The target is a 3-hydroxyacyl-CoA dehydrogenase NAD-binding domain-containing protein from Actinomycetes.

Target sequence: MTEKECAVTVERVGVVGAGQMGAGIAEVCARAHVDVLVCEQTRELTTAGRARILRSLDRGVSSGKITERERDHAARRLRFTSDL

Starting binder: QEFAFIIVIYNPEDEEVEIFTVIEVLGEKGAKIKIVRAYLKKAKELAKKMYEKHGFDIFIRAFEFDKNKESRKRQRELMKLVLEIVERLRRERQ

Predicted starting complex, target first:
């Protein structure tokens, strides 16, 4: 079987900064089944970025844009670090 | 609406980078463009560090010069563009 060849491992995209645009980018990638690592300068900024993204996903559920299952799957693809 | 984003792809086999940029800065090319250019000059070094530290070879940096004035319609258009680029890059790397 010709499976996806993964010489080192790259199924994850890094997003540097989780302001308005960065959070949006991370969200659309996660919803498209991409594993995302969100990097900020401080733990406080990662916490704020995470909250921003989760609120946006919640709004998507409330408006019927996505299901709760889709929201949960996207949330599980998101990781956050201040180590950058 | 003033923003920039950079998508950096690092190839660990030859340690080269491929960079896609979208820059929308009105009027003055000075300080805002200098910030983006400074980041681009360090992109290869940063990409290598991110790959070694976190294991990803695609990263995206967004610069928001006018954070609270972006219309929701324009923002959705930009997110679609970013996703299209990311999906294409993922397919090419498989």
């Amino acid at each position: 079987m010709t499976e996806k060849e993964c010489a080192v491992t790259v199924e994850r995209v890094g997003v540097v900064g989780a302001g308005q645009m960065g959070a949006g980018i991370a969200e659309v990638c996660a919803r498209a089944h991409v594993d995302v690592l969100v990097c900020e300068q401080t733990r406080e900024l990662t916490t704020a970025g995470r909250a921003r993204i989760l609120r946006s996903l919640d709004r998507g559920v409330s408006s019927g844009k996505i299901t709760e299952r889709e929201r949960d799957h996207a949330a599980r693809r998101l990781r956050f670090t201040s180590d950058l | 609406q003033e923003f920039a984003f950079i998508i950096v792809i690092y190839n660990p086999e030859d340690e080269e980078v491929e960079i896609f940029t979208v820059i929308e800065v009105l009027g003055e090319k000075g300080a805002k463009i200098k910030i983006v250019r400074a980041y681009l000059k360090k992109a290869k070094e940063l990409a290598k560090k991110m790959y070694e530290k976190h294991g990803f070879d695609i990263f995206i940096r967004a610069f928001e010069f006018d954070k609270n004035k972006e219309s929701r319609k324009r923002q959705r258009e930009l997110m679609k563009l970013v996703l299209e680029i990311v999906e294409r890059l993922r397919r090419e790397r498989q």

All structures here are modeled, and every effect on binding is a prediction rather than a measurement.

## Design 1: p.Ile7Pro

Note on p.Ile7Pro: predicted binding goes down against the starting binder, which remains the reference. Binder Ile7, in the first strand, has no lasting contact with the target, yet the variant cannot be placed reliably. Proline lacks the backbone NH used in strand pairing, so it may disturb the binder's own sheet.

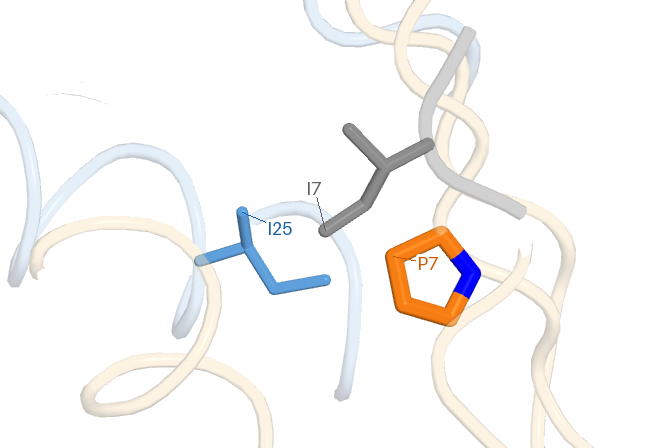
p.Ile7Pro overlaid on the earlier pose near target Ile25, with the old side chain gray, the new one orange and target residues blue. Only one of the repeated predictions is pictured each time, with dashes for its possible hydrogen bonds; the text goes by what most predictions agree on, which may be fewer bonds.

## Design 2: p.Arg90Lys

Seemingly, the p.Arg90Lys variant's predicted affinity is about the same as that of the reference, which stays. In the binder's second helix, Arg90 rests against target Val34, while lysine only grazes Val34 and Glu11. Binder Met50 also loses target Val16. Keeping a long, positive side chain may be enough here.

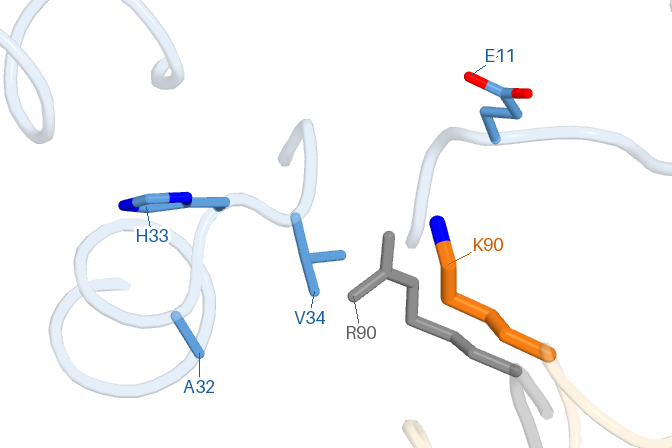
p.Arg90Lys with target Glu11, Ala32, His33 and Val34.

## Design 3: p.Met79His

p.Met79His appears to impair modeled binding and is dropped. Binder Met79, in the second helix, lies against target Met21, Gly24, Ile25 and Val28. Histidine keeps these neighbors and adds a hydrogen bond to the Met21 backbone. That bond probably does not repay the cost of putting a polar ring on a greasy helix face.

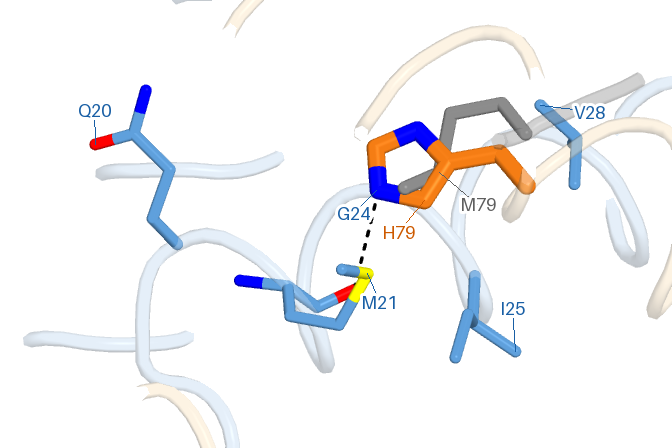
p.Met79His with target Gln20, Met21, Gly24, Ile25 and Val28.

## Design 4: p.Phe56Met

Against the reference, the p.Phe56Met variant's computed binding is judged better, making it the new reference. From a binder loop, Phe56 covers target Arg12, Gly14, Leu37 and Cys39. Methionine trades Cys39 for Val13, and its flexible chain may fit these strands more closely than a rigid ring. Elsewhere, binder Arg93 reaches target Val10, while binder Glu64 loses its hydrogen bond to the target's Gln20 backbone.

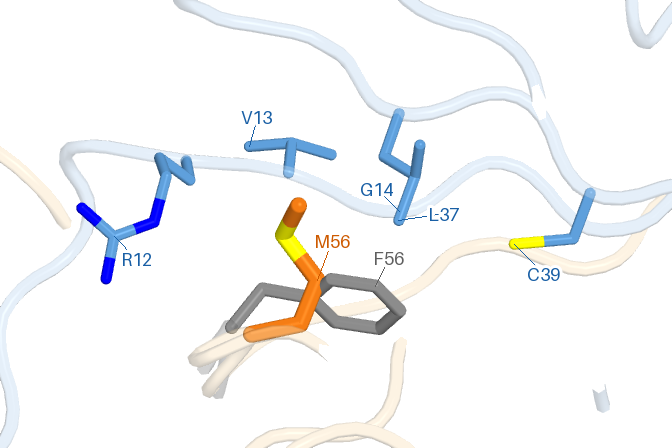
p.Phe56Met with target Arg12, Val13, Gly14, Leu37 and Cys39.

## Design 5: p.Pro12Ile/p.Met56Trp/p.Arg90Leu

Carrying p.Pro12Ile/p.Met56Trp/p.Arg90Leu, the modeled complex appears far less stable than the reference, which stays. In the reference, binder loop residue Pro12 touches target Val8, binder Met56 covers the target's strands, and binder Arg90 meets target Val34. The variant has no dependable binding geometry. Tryptophan may be too bulky at 56, but the three effects cannot be separated.

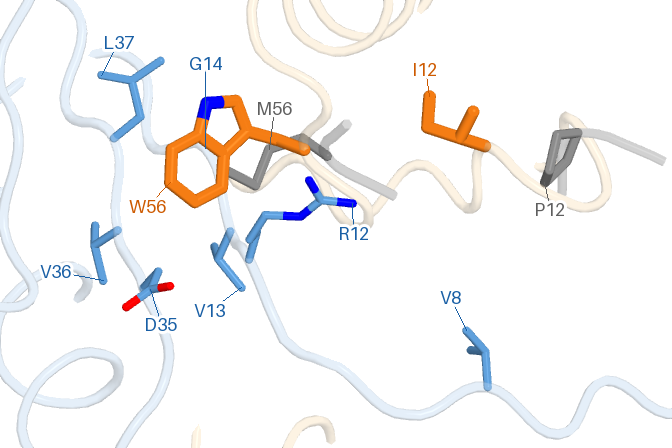
p.Met56Trp and p.Pro12Ile with target residues including Val8, Arg12, Val13 and Leu37.

## Design 6: p.Tyr39Met/p.Phe59Leu/p.Arg90Met

Note on p.Tyr39Met/p.Phe59Leu/p.Arg90Met: predicted binding drops sharply, and the swaps are discarded. Binder Tyr39, in the first helix, brushes target Val16, and binder Phe59, in the third strand, covers target Gly14 and Val16. Both rings go, along with the charge of binder Arg90. The variant's position is too uncertain to show which loss matters.

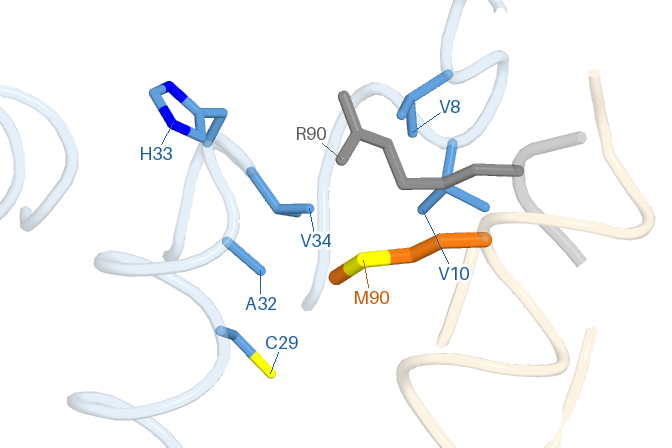
p.Arg90Met with target residues including Val10, Ala32 and Val34.

## Design 7: p.Tyr39Lys

The p.Tyr39Lys variant's predicted affinity is seemingly far lower than that of the reference, which is kept. No reliable complex emerges, and the faint contact between binder Tyr39 and target Val16 does not explain so large an effect. The ring may instead support the binder's fold, a job poorly suited to a charged, flexible chain.

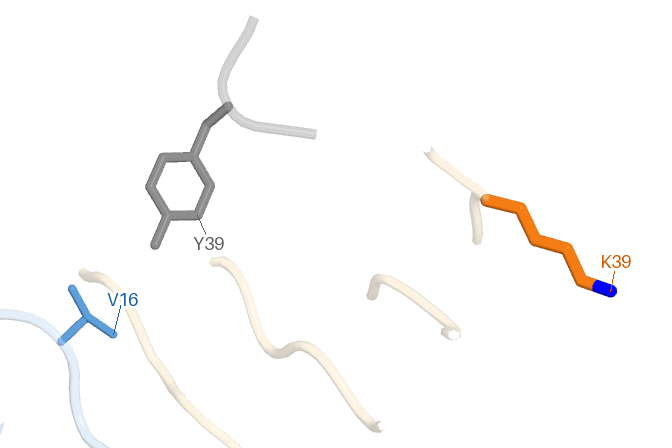
p.Tyr39Lys overlaid on the earlier pose, beside target Val16.

## Design 8: p.Asp57Ser

p.Asp57Ser appears to improve modeled binding and joins p.Phe56Met in the reference. Binder Asp57, in the loop before the third strand, sits against target Val8 and Thr9, whereas serine makes no persistent contact. Removing a carboxylate from beside a nonpolar side chain may be the benefit. Binder Gln75 also gains a hydrogen bond to target Gln20.

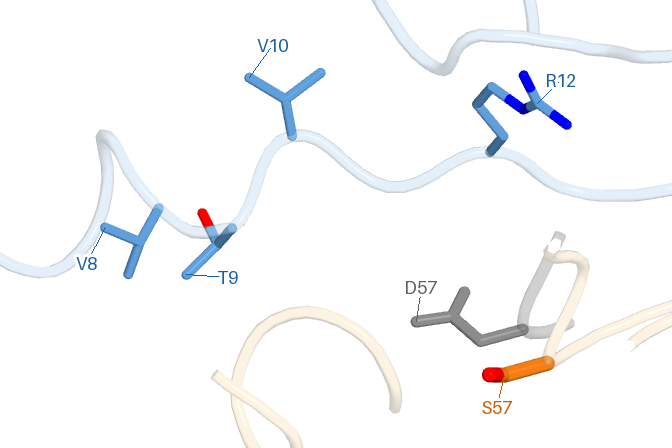
p.Asp57Ser with target Val8, Thr9, Val10 and Arg12.

## Design 9: p.Phe5Glu/p.Lys32Ser/p.Ile60Val

Computed binding of p.Phe5Glu/p.Lys32Ser/p.Ile60Val is judged far worse, so the reference stands. Binder Phe5 (first strand) and Lys32 (first helix) have no regular target partners. Binder Ile60 (third strand) touches target Val13 and Ile25 and pairs with the backbone of Gly14 and Val16. The variant cannot be positioned with confidence. A charge at 5 could upset the fold and valine could underfill the interface, but neither is tested alone.

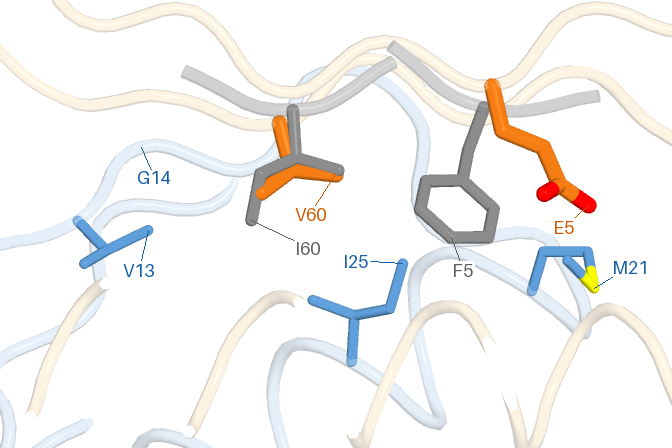
p.Ile60Val and p.Phe5Glu with target Val13, Gly14, Met21 and Ile25.

## Design 10: p.Phe59Val

With p.Phe59Val, the modeled complex appears less stable, and the reference is unchanged. Binder Phe59 lies over target Gly14 and Val16, which valine scarcely reaches. Glycine leaves an open patch on the target strand that a broad ring probably covers better. The hydrogen bond from binder Gln75 to target Gln20 also disappears.

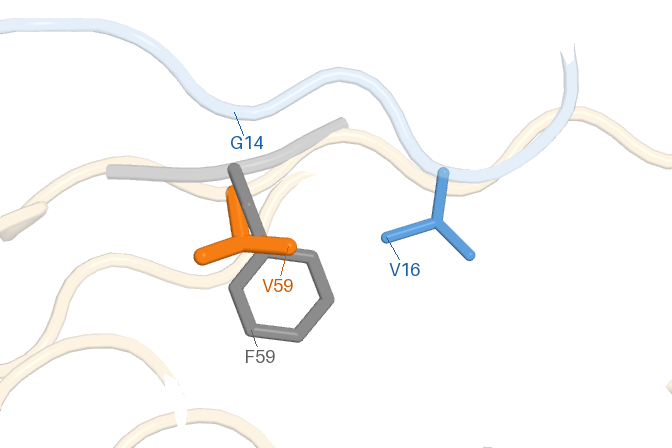
p.Phe59Val with target Gly14 and Val16.

## Design 11: p.Met50Ser/p.Arg61Gln/p.Met79Tyr

Note on p.Met50Ser/p.Arg61Gln/p.Met79Tyr: predicted binding falls steeply, and none is kept. In the binder's first helix, Met50 touches target Cys39, while serine only skims target Leu84. Binder Gln61, in the third strand, retains arginine's contact with target Val16. Binder Tyr79 stays on the target helix, adding Ile25 and a hydrogen bond to the Gln20 backbone. Lost nonpolar bulk at 50 or a stiff ring at 79 could outweigh those gains.

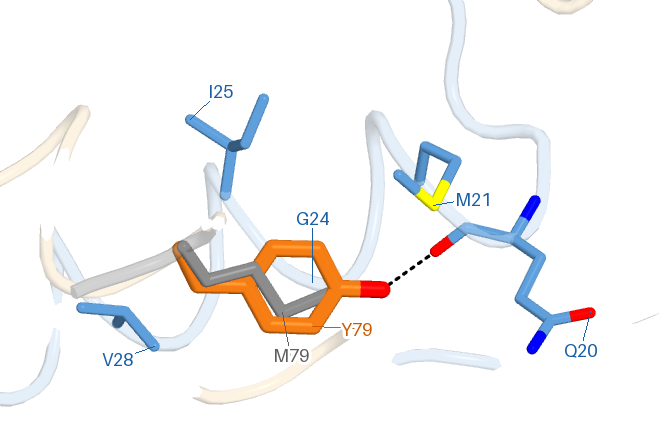
p.Met79Tyr with target Gln20, Met21, Gly24, Ile25 and Val28.

## Design 12: p.Val82Ala

Seemingly, the p.Val82Ala variant's predicted affinity matches that of the reference, which keeps valine. At this site in the binder's second helix, both side chains touch target Ile25, so a methyl group may suffice. Small gains and losses elsewhere seem to balance.

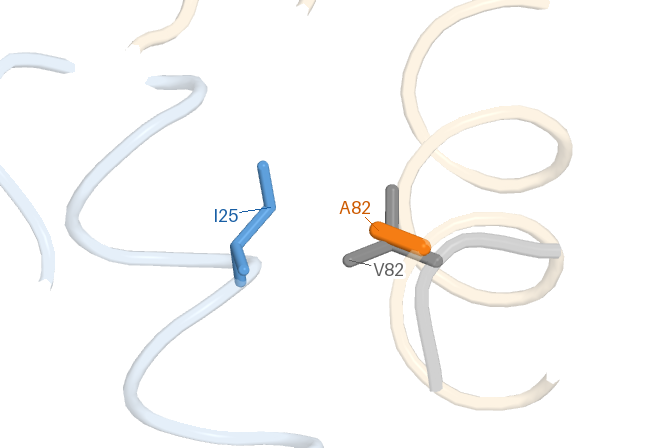
p.Val82Ala beside target Ile25.

## Design 13: p.Ala62Ile/p.Glu64Lys/p.Gln94Met

p.Ala62Ile/p.Glu64Lys/p.Gln94Met appears to impair modeled binding severely and is set aside. In the binder's third strand, Ala62 touches target Met21, whereas isoleucine meets target Ile25. Binder Glu64 leans on Met21 and hydrogen-bonds to its backbone, and lysine does neither. Binder residue 94 stays clear of the target in both forms. A carboxylate likely suits the exposed NH groups at the start of the target helix, though crowding at 62 could also contribute.

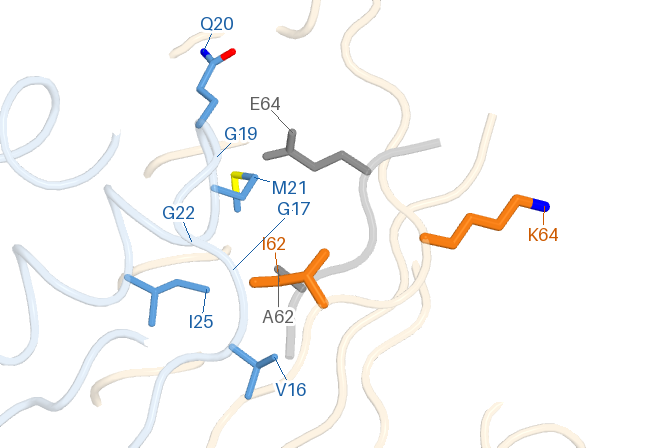
p.Ala62Ile and p.Glu64Lys with target residues including Val16, Gln20, Met21 and Ile25.

## Design 14: p.Ile60Ala/p.Val82Arg/p.Arg90Tyr

Set against the reference, p.Ile60Ala/p.Val82Arg/p.Arg90Tyr is judged far worse in computed binding and is not kept. Binder Ala60 preserves the backbone pairing but loses target Val13 and Ile25. Binder Arg82 brings a charged side chain against target Met21 and Ile25, and binder Tyr90 gives up target Glu11 and Val34. A cavity and a charge in the nonpolar center are both plausible causes.

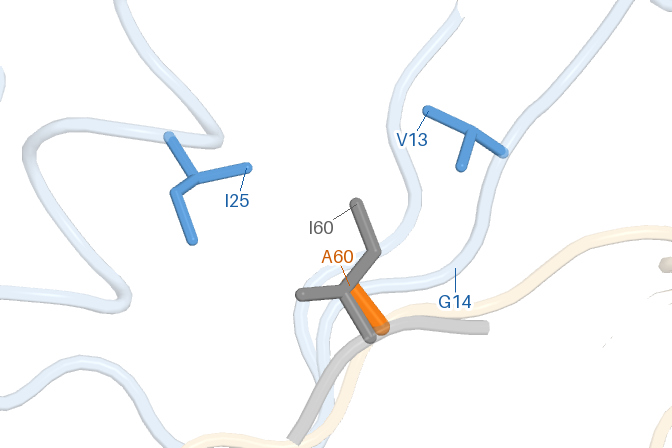
p.Ile60Ala with target Val13, Gly14 and Ile25.

## Design 15: p.Lys49Ser/p.Met56Phe/p.Gln75Ala

Carrying p.Lys49Ser/p.Met56Phe/p.Gln75Ala, the modeled complex appears less stable than the reference, which stays. Binder Ser49, in the first helix, loses lysine's light contact with target Leu84. Binder Ala75, in the second helix, cannot hydrogen-bond to target Gln20. Binder Phe56 touches the same target residues as methionine. The result agrees with the earlier preference for Met56, but the other swaps may share the cost.

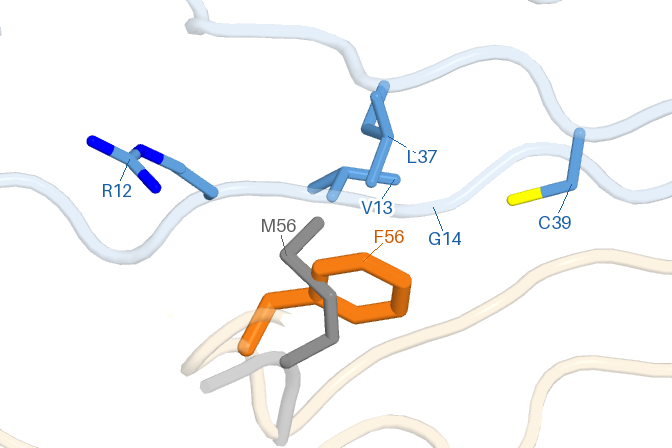
p.Met56Phe with target Arg12, Val13, Gly14, Leu37 and Cys39.

## Design 16: p.Lys49Glu/p.Lys53Arg/p.Ile58Met

Note on p.Lys49Glu/p.Lys53Arg/p.Ile58Met: predicted binding goes up, and this becomes the reference. Binder Glu49 sits more firmly against target Leu84 than lysine does. One helical turn along, binder Arg53 keeps the salt bridge to target Asp83 and the contact with Leu84. In the third strand, binder Met58 retains target Val13 and the Gly14 backbone pairing while also reaching Val10. Wider nonpolar coverage may help, though no swap can be credited alone.

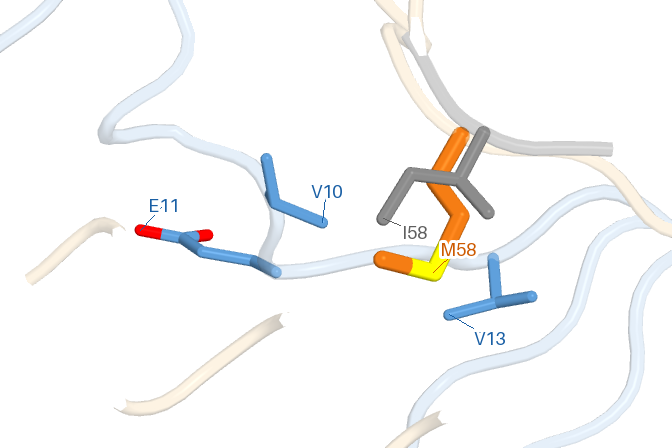
p.Ile58Met with target Val10, Glu11 and Val13.

## What the predictions favor

The best design carries p.Lys49Glu/p.Lys53Arg/p.Phe56Met/p.Asp57Ser/p.Ile58Met. It has a confidently modeled interface and is predicted to bind far better than the starting binder.

Final binder: QEFAFIIVIYNPEDEEVEIFTVIEVLGEKGAKIKIVRAYLKKAKELAKEMYERHGMSMFIRAFEFDKNKESRKRQRELMKLVLEIVERLRRERQ

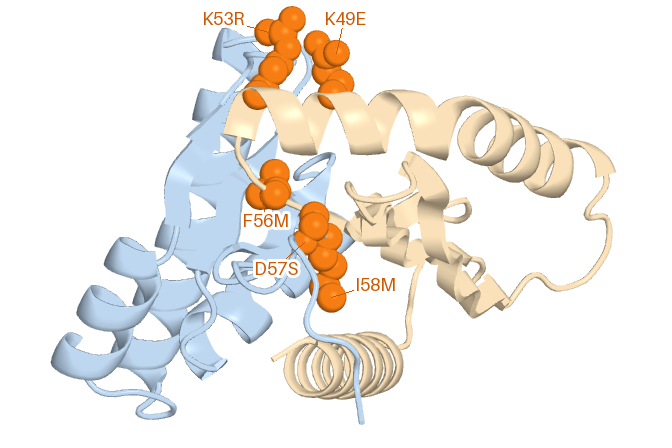
The whole final complex, with the target pale blue, the binder pale orange and side chains that differ from the start as orange spheres.

The predictions favor a binder strand that pairs, through positions 58 and 60, with the backbone of target Gly14 and Val16. Nonpolar side chains surround this pairing: methionine at binder 56, phenylalanine at 59 and, on evidence from combined swaps, methionine at 58 and isoleucine at 60. Neutral serine is preferred to aspartate at binder 57.

Against the target helix from Met21 to Ala32, the favored binder offers Met79, Leu83 and a small nonpolar residue at 82. At the edges, binder Glu64 and Gln75 meet target Gln20, binder Arg53 pairs with target Asp83, and binder 90 accepts arginine or lysine near target Val34.

The models argue against histidine at binder 79, a small side chain at 59 and, less certainly, shrinking 60, bulk at 56, or positive charge at 64 or 82. They also disfavor proline at binder 7 and lysine at 39, positions that hardly meet the target but may hold the binder in shape.